# Side-chain substitutions in a minibinder against an Acinetobacter VRR-NUC protein

The target was a VRR-NUC domain-containing protein from Acinetobacter, and the sequence used may represent just one domain of it.

Target sequence: MSIRLNSKSRFKLDPFKKPMDQLKSTSKKKRLTPKERAALGLKPSEDDIQIQAIEECQYLKYMGIRVSEIIRHIPNGGLRSKSEAARLKRMGVKAGTPDLLIPVGKHGFIALWIECKTEDGDFLDSQIEQIPLLQKLGNKVVVCRSVADVINTIKSYLEI

Its binding site centered on a helix and the strand and loops beside it. The starting binder, a helical protein of 78 residues, met this site mainly with its first and third helices.

Starting binder: GINELFYQLMAIYNEEREEATPEEIAYMRSLLDQVEAYLDVAEAAAGGASERYKRRLRHLRRAYELYAELLDEVIAAL

A model of the two together, with the target as the first chain:
């Protein structure tokens, strides 16, 4: 049941979870949740921020729709072969695209984009150019450095 | 640093606004002038720098140009 907290828990149904390399024993080498990492004194990674923020979006509603059904992750990263990276680039992957999209027009913007950074994270080279491009096209682009930042940004933008 | 200047530029274009005031325009121009001054110095000094660093400067220059175009659009809308 632990890997399968799956009937009512996001943690149990996650076939996408990967073992954390930081575990000391193979039998205990499980991917740490954001809460488990915090309990060990580890700072949250960008992935940790996104995962927990998406989980929290299940408890928010906009126009009767769970925000978890509205927000989407833009998969721009990850380890890839050179041939897969080239294929994805030909399919339109743009380096520097922000991590999260809420495709809802508000406040004169056509959509909200959220870039997740750790507390110490700097802009990547590609982000430096893509952010003003999206802003020029009428988007709001916000950098968030914590789960609370993401959730507060979403609530403010959606007025919820 | 230069990242802070870009963060400030990003933040100012996230604001909903009807028309920019002269004070807002002056602030936007001041930020752009500071970025341009940084780029002028960094590019002049980049002769022995790595290709990665030179590529970063090109991205920064392009971002500067986009924000300068955005300021032109703000002014034209008055």
């Amino acid at each position: 049941m632990s890997i399968r907290l799956n009937s009512k828990s996001r943690f149990k149904l996650d076939p996408f979870k990967k073992p954390m390399d930081q575990l000391k024993s193979t039998s205990k080498k499980k991917r740490l949740t954001p809460k488990e990492r915090a309990a060990l004194g580890l700072k949250p990674s960008e992935d940790d921020i996104q995962i927990q923020a998406i989980e929290e979006c299940q408890y928010l509603k906009y126009m009767g729709i769970r925000v978890s059904e509205i927000i989407r992750h833009i998969p721009n990263g990850g380890l890839r072969s050179k041939s897969e990276a080239a294929r994805l680039k030909r399919m339109g992957v743009k380096a520097g695209t922000p991590d999260l999209l809420i495709p809802v027009g508000k406040h004169g913007f056509i959509a909200l984009w959220i870039e997740c950074k750790t507390e110490d994270g700097d802009f990547l080279d590609s982000q430096i150019e893509q952010i003003p491009l999206l802003q020029k096209l009428g988007n709001k682009v916000v950098v968030c450095r914590s789960v609370a930042d993401v959730i507060n940004t979403i609530k403010s933008y959606l007025e919820i | 640093g230069i990242n802070e200047l870009f963060y400030q530029l990003m933040a100012i274009y996230n604001e909903e606004r009807e028309e920019a005031t002269p004070e807002e325009i002056a602030y936007m121009r001041s930020l752009l002038d500071q970025v341009e001054a940084y780029l002028d110095v960094a590019e002049a000094a980049a002769g022995g720098a790595s290709e990665r660093y030179k590529r970063r400067l090109r991205h920064l220059r392009r971002a500067y140009e986009l924000y300068a175009e955005l300021l032109d659009e703000v002014i034209a809308a008055l």

On the target, F123, I128, I131, P132, L133 and V143 offered nonpolar surface, with acidic D125 and E129 toward one end of the helix and Q135 and basic K136 toward the other. Residues numbered above 100 always belong to the target, and lower numbers belong to the binder unless stated otherwise.

All structures and binding outcomes here came from computation, not measurement. Each mutant was compared with the parent sequence, meaning the best design up to that point.

## 1. L60Y and A63V

L60 and A63, in the third helix, both rested against I128. Enlarging them gave a mutant predicted to bind more weakly, so the parent sequence stayed. Y60 hydrogen-bonded to D125 and V63 touched I128 and E129, but the binder shifted and M10 lost F123. The added bulk may have crowded the approach to I128.

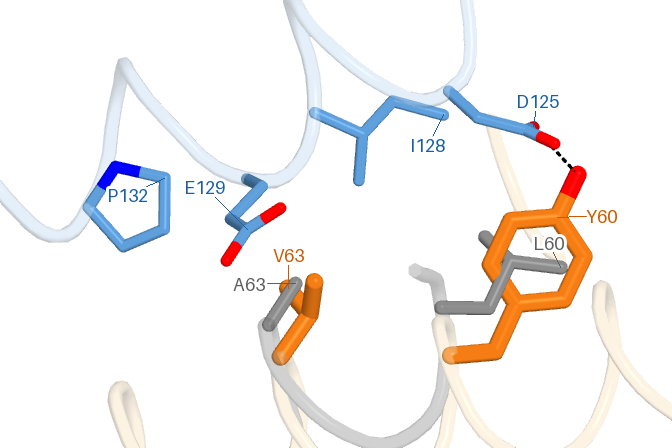
A63V and L60Y near D125, I128, E129 and P132, with old side chains in gray, new ones in orange and target residues in blue. These views use one predicted model apiece and draw its polar contacts as dashes; some don't hold up in repeat predictions, and the text doesn't count them.

## 2. A63Y and E73Q

A63 lay against I128, while E73, further along the third helix, formed a salt bridge with K136. Predicted binding was weaker, and the pair was dropped. Y63 reached F123, L124, I128 and P132, but the binder moved and H59 lost D125 and E129. Q73 touched K136 without pairing charges. Either the ring's size or the missing salt bridge could have been responsible.

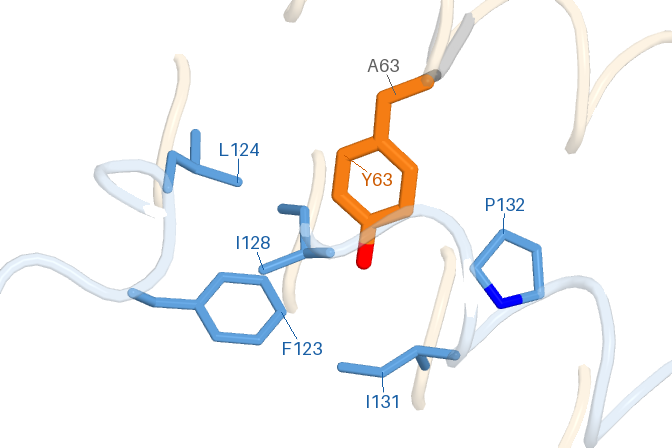
A63Y with F123, L124, I128, I131 and P132, the old binder overlaid on the new pose.

## 3. A63N and L70Q

These substitutions put amides in place of A63, beside I128, and L70, which leaned on K136. The mutant was predicted to bind far more weakly and was discarded. No reliable binding arrangement emerged, so its contacts could not be read. Burying polar groups where nonpolar ones had been was one plausible cost.

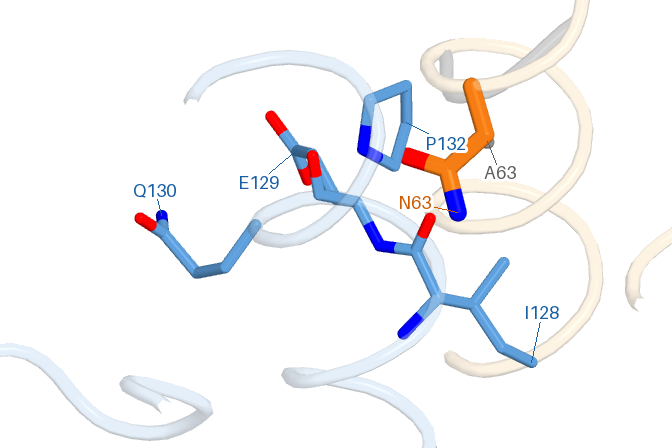
A63N near I128, E129, Q130 and P132, the mutant overlaid on the earlier design's pose.

## 4. N3F and L70Y

N3, early in the first helix, only grazed D122, and L70 contacted K136. With aromatic rings at both positions, the binder was predicted to bind more weakly, leaving the parent sequence in place. F3 found I128 and Y70 stayed against K136. The binder shifted and picked up polar contacts elsewhere, so the contacts did not clearly explain the decline.

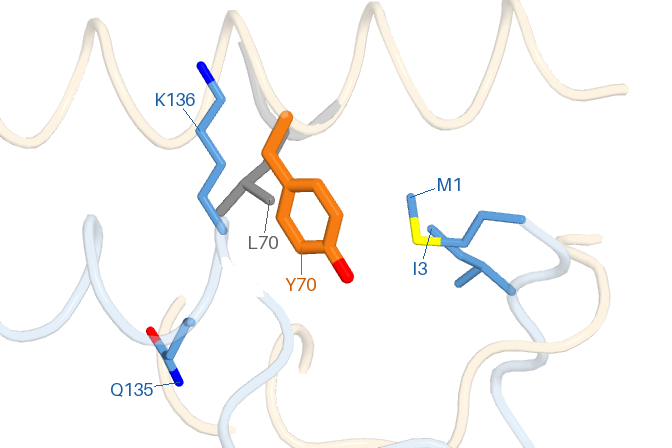
L70Y with the target's M1, I3, Q135 and K136, the old binder overlaid on the new pose.

## 5. E16D and Y67H

E16, in the loop after the first helix, touched H107. Y67, in the third helix, lay on P132 and hydrogen-bonded to Q135. Weaker binding was predicted, and neither substitution was kept. In the shifted complex, D16 had no lasting contact and H67 retained only P132. The shorter side chains probably could not span the same gaps.

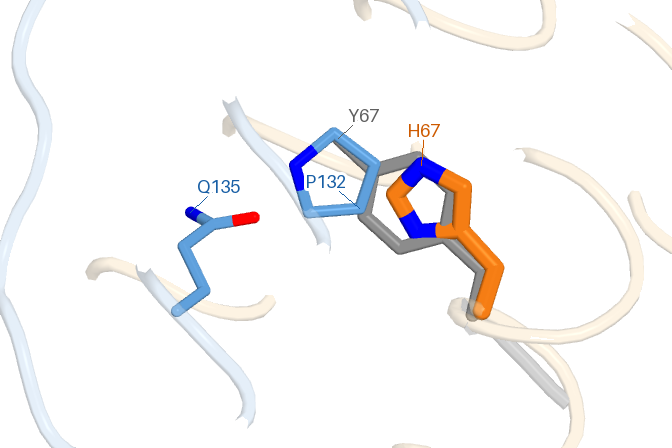
Y67H beside P132 and Q135, the old binder overlaid on the new pose.

## 6. N3Y and H59D

N3 had only marginal contact with D122, whereas H59, in the third helix, touched D125 and hydrogen-bonded to E129. This mutant was predicted to bind more weakly and was set aside. The binder moved, with Y3 meeting F123 and I128 and hydrogen-bonding to D125. D59, however, placed a negative charge near E129, and that repulsion may have outweighed the gains.

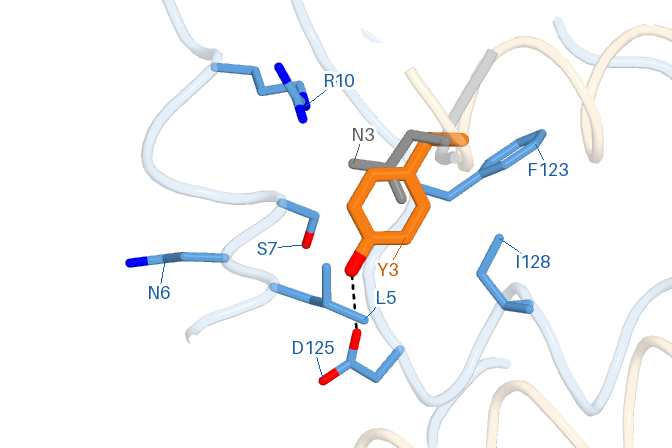
N3Y with F123, D125, I128 and the target's L5, N6, S7 and R10, the old binder overlaid on the new pose.

## 7. Y13R and N14E

At the end of the first helix, Y13 brushed F109 and Q135. N14 touched K140 and hydrogen-bonded to Q135 and the backbone of V141. The prediction was for weaker binding, so the parent sequence stood. R13 contacted Q135 in an altered pose, but E14 held no stable contact. Glutamate is longer than asparagine and lacks its side-chain hydrogen-bond donor, which likely made it a poor fit.

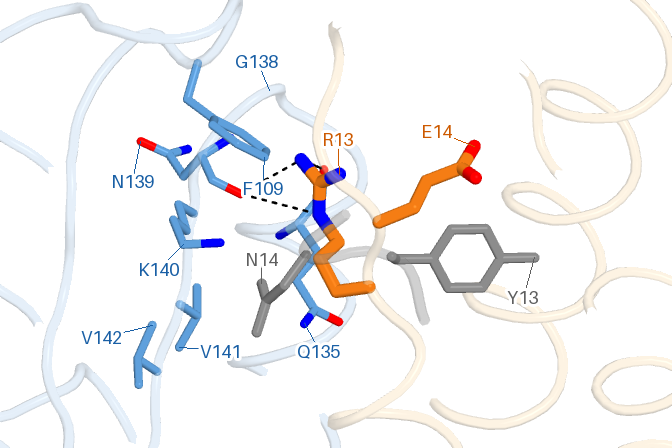
N14E and Y13R near F109, Q135, K140, V141 and V142.

## 8. E19K and L60E

E19 sat in the loop without a lasting target contact, and L60 rested on I128. The mutant was predicted to bind more tightly and became the parent sequence. K19 also stayed clear of the target, and E60 only skimmed I128. Elsewhere, R56 gained contact with I128 and a hydrogen bond to the F123 backbone, and R17 bonded to the Q135 backbone, although E16 lost H107. The benefit may have been indirect, perhaps with E60 positioning R56 one turn away, but neither substitution was tested alone.

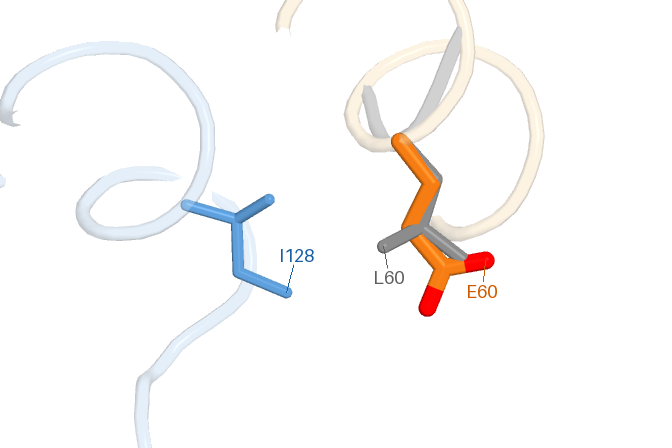
L60E beside I128, the old binder overlaid on the new pose.

## 9. N14I and Y67H

N14 and Y67 each hydrogen-bonded to Q135, with N14 also engaging K140 and V141, and Y67 covering P132. Replacing both led to far weaker predicted binding, and the mutant was rejected. It had no dependable modelled pose. Isoleucine's side chain cannot hydrogen-bond, and histidine had already missed Q135 in mutant 5, so the polar anchoring around Q135 had probably failed.

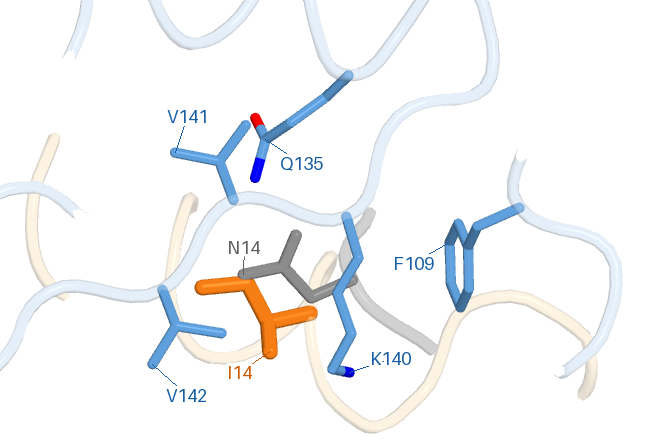
N14I near F109, Q135, K140, V141 and V142.

## 10. E15D and L66M

The loop residue E15 lightly touched F109, and L66, in the third helix, covered P132 and L133. The pair was predicted to bind more weakly and was not carried forward. D15 still grazed F109, while M66 kept leucine's partners and added E129. R17 and L70 both lost contact with Q135, which may have mattered more than the gains made by N14 at K140 and E16 at H107.

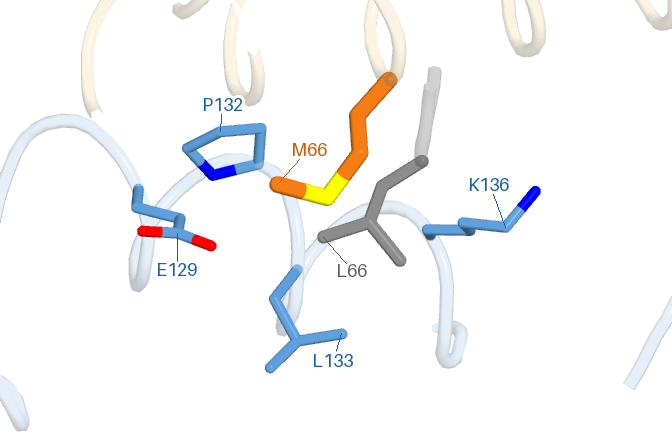
L66M among E129, P132, L133 and K136.

## 11. A11V and E15Q

A11, in the first helix, had no consistent target partner, and E15 just reached F109. Predicted binding was about the same, so the parent sequence was retained. V11 and Q15 behaved like the residues they replaced, though Y7 lost a hydrogen bond to R145. Both positions were probably peripheral enough to tolerate these modest changes.

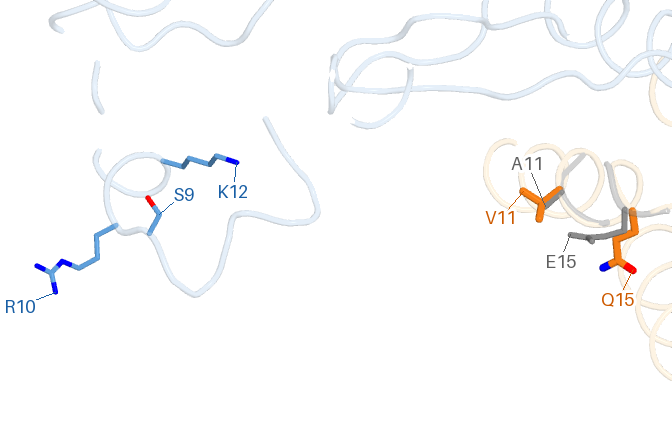
E15Q and A11V with the target's S9, R10 and K12.

## 12. F6W and R62F

F6, in the first helix, lay against I128, and R62, in the third, against E129. This mutant was predicted to bind far more weakly and was abandoned. W6 and F62 kept those partners, but M10 lost V143, and R17 and L70 lost Q135. The larger ring at position 6 may have disturbed nearby packing, while F62 removed a positive charge next to an acidic residue.

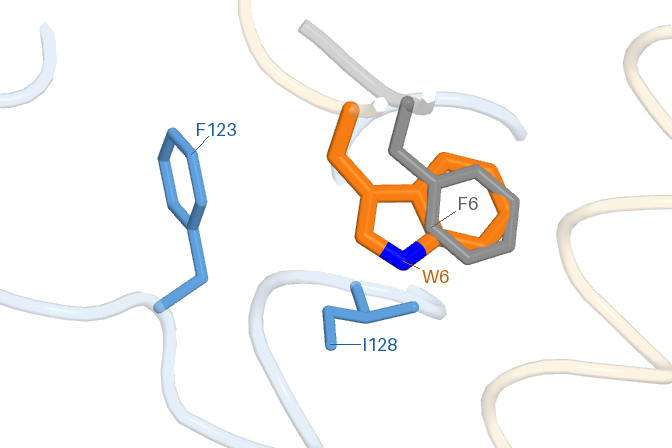
F6W beside F123 and I128.

## 13. M10L and A20P

M10 reached from the first helix to F123, I131 and V143, and its backbone hydrogen-bonded to Q135. A20, in the loop, had no regular target contact. Binding was predicted to weaken, and the parent sequence remained. L10 kept I131 and the backbone bond but missed F123 and V143, while R17 and L70 lost Q135. P20 made no contact. Shorter, branched leucine seemed unable to fill the space as methionine had.

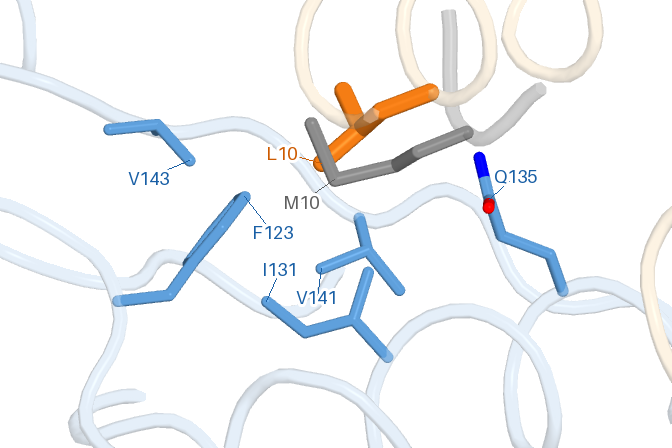
M10L among F123, I131, Q135, V141 and V143.

## 14. E4M and Q8R

Neither E4 nor Q8, both in the first helix, contacted the target consistently. The mutant was predicted to bind more weakly and was passed over. M4 touched the target's F11, and R8 found no partner. These contacts did not account for the result.

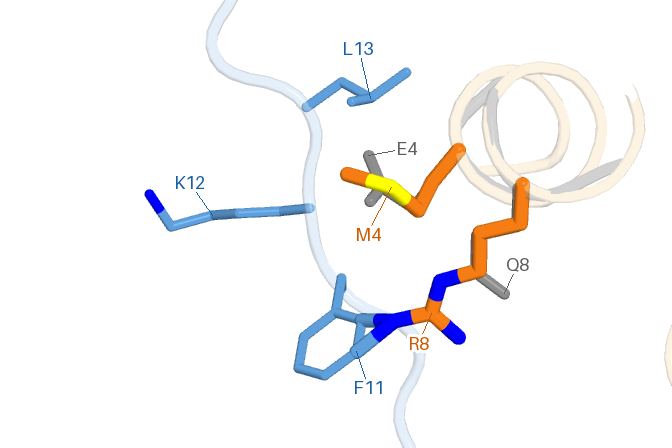
E4M and Q8R near the target's F11, K12 and L13, the old binder overlaid on the new pose.

## 15. Y27D and E69K

Y27, in the second helix, had no stable target contact, while E69, in the third, formed a salt bridge with K136. Predicted binding weakened, so neither substitution was adopted. D27 stayed off the interface, and K69 still touched K136. Trading an attractive charge pair for neighboring lysines was the likeliest cause, though D27 might also have affected the binder's fold.

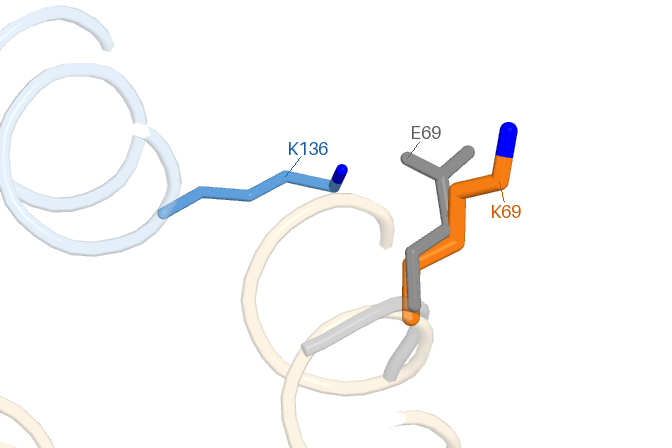
E69K beside K136.

## 16. N3D and R17V

In this parent sequence, N3 hydrogen-bonded to D122, and the loop residue R17 to the backbone of Q135. The mutant was predicted to bind more weakly and went no further. D3 brought a negative charge close to D122, and V17 lost touch with the target. Repulsion and the lost hydrogen bonds could each have contributed, despite added contacts at K140 and H107.

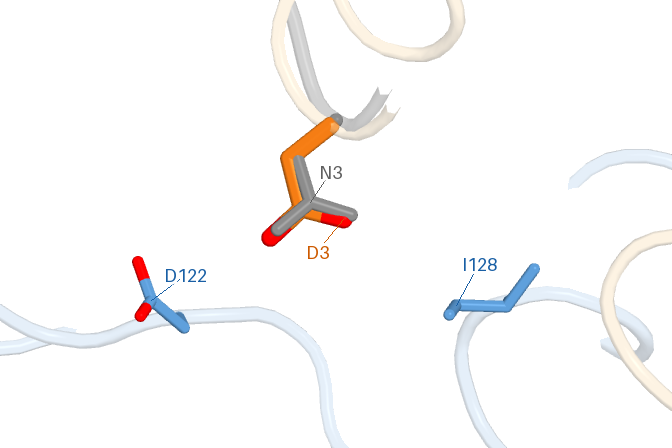
N3D near D122 and I128.

## 17. A45G and L70M

A45, in the second helix, made no persistent target contact, and L70 lay against Q135 and K136. Tighter binding was predicted, and this mutant became the parent sequence. M70 kept both partners and extended to P132, while E16 regained H107. G45 remained off the interface. Methionine's flexible nonpolar chain plausibly fitted better than leucine, polar glutamine or bulky tyrosine, although its effect was not separated from that of G45.

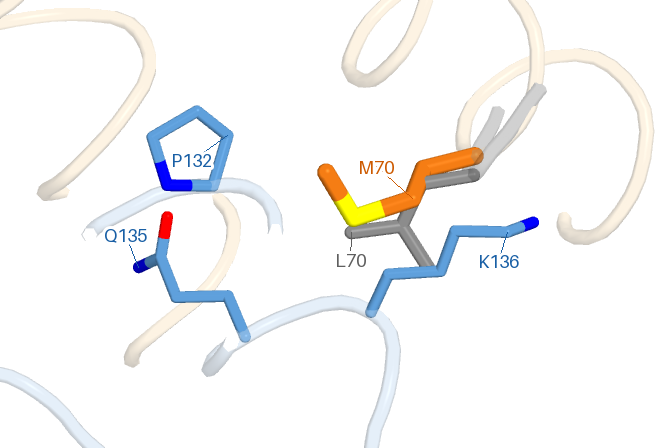
L70M against P132, Q135 and K136.

## 18. A63G and A68S

A63 contacted I128, whereas A68, also in the third helix, had no steady partner on the target. The mutant was predicted to bind about as tightly as the parent sequence, which was kept. G63 skimmed I128, E129 and P132, S68 made no contact, and H59 gained S126. Together with the valine, tyrosine and asparagine mutants, this suggested that smallness mattered most at position 63.

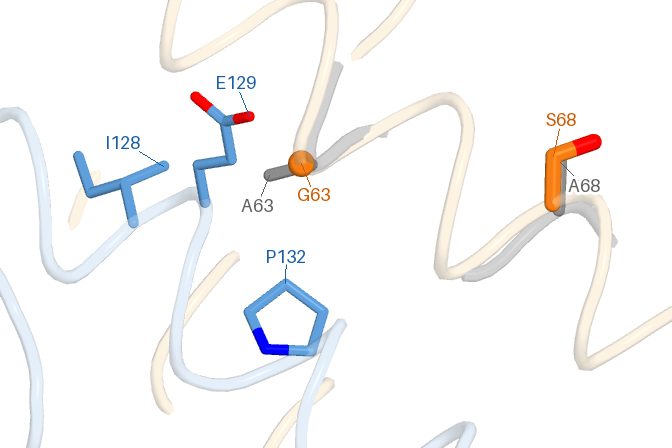
A63G and A68S, with I128, E129 and P132 shown.

## The best design and what the target favored

The best design was mutant 17, carrying E19K, A45G, L60E and L70M. It was predicted to bind far more tightly than the starting binder, with a confidently modelled interface.

Final binder: GINELFYQLMAIYNEEREKATPEEIAYMRSLLDQVEAYLDVAEAGAGGASERYKRRLRHERRAYELYAEMLDEVIAAL

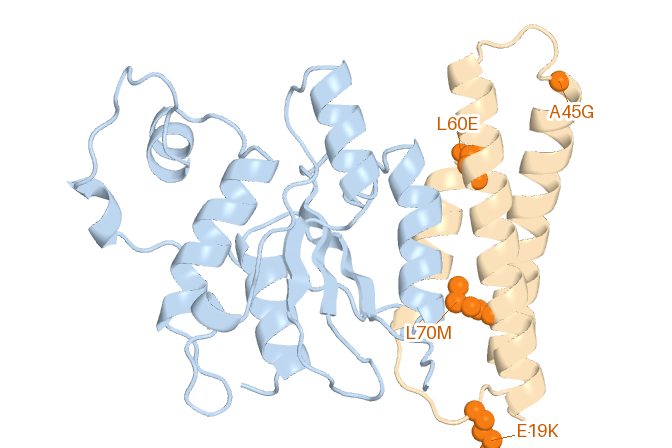
The whole final complex, with the target in pale blue, the binder in pale orange and side chains that differ from the start as orange spheres.

Because substitutions came in pairs, preferences at single positions remained inferences. The predictions favored a closely fitted nonpolar center: F6 and a small residue at 63 against I128, M10 reaching F123, I131 and V143, and L66 and M70 around P132. Y7 also covered F123 and V143, but was never varied. Glutamate suited the edge of I128 at position 60, in combination with K19.

Around that center, the predictions favored matched polar partners. N14 and Y67 hydrogen-bonded to Q135, and N14 also reached the V141 backbone. N3, R56, H59 and R62 complemented the acidic side formed by D122, D125 and E129, while E69 and E73 paired with K136.

The predictions disfavored mutants that enlarged positions 6 or 63, put aromatic rings at 3, shortened M10, replaced N14 or Y67, or set like charges beside D122, E129 or K136. Extra contacts alone were a poor guide, and the favored designs preserved the existing pose and its polar anchors.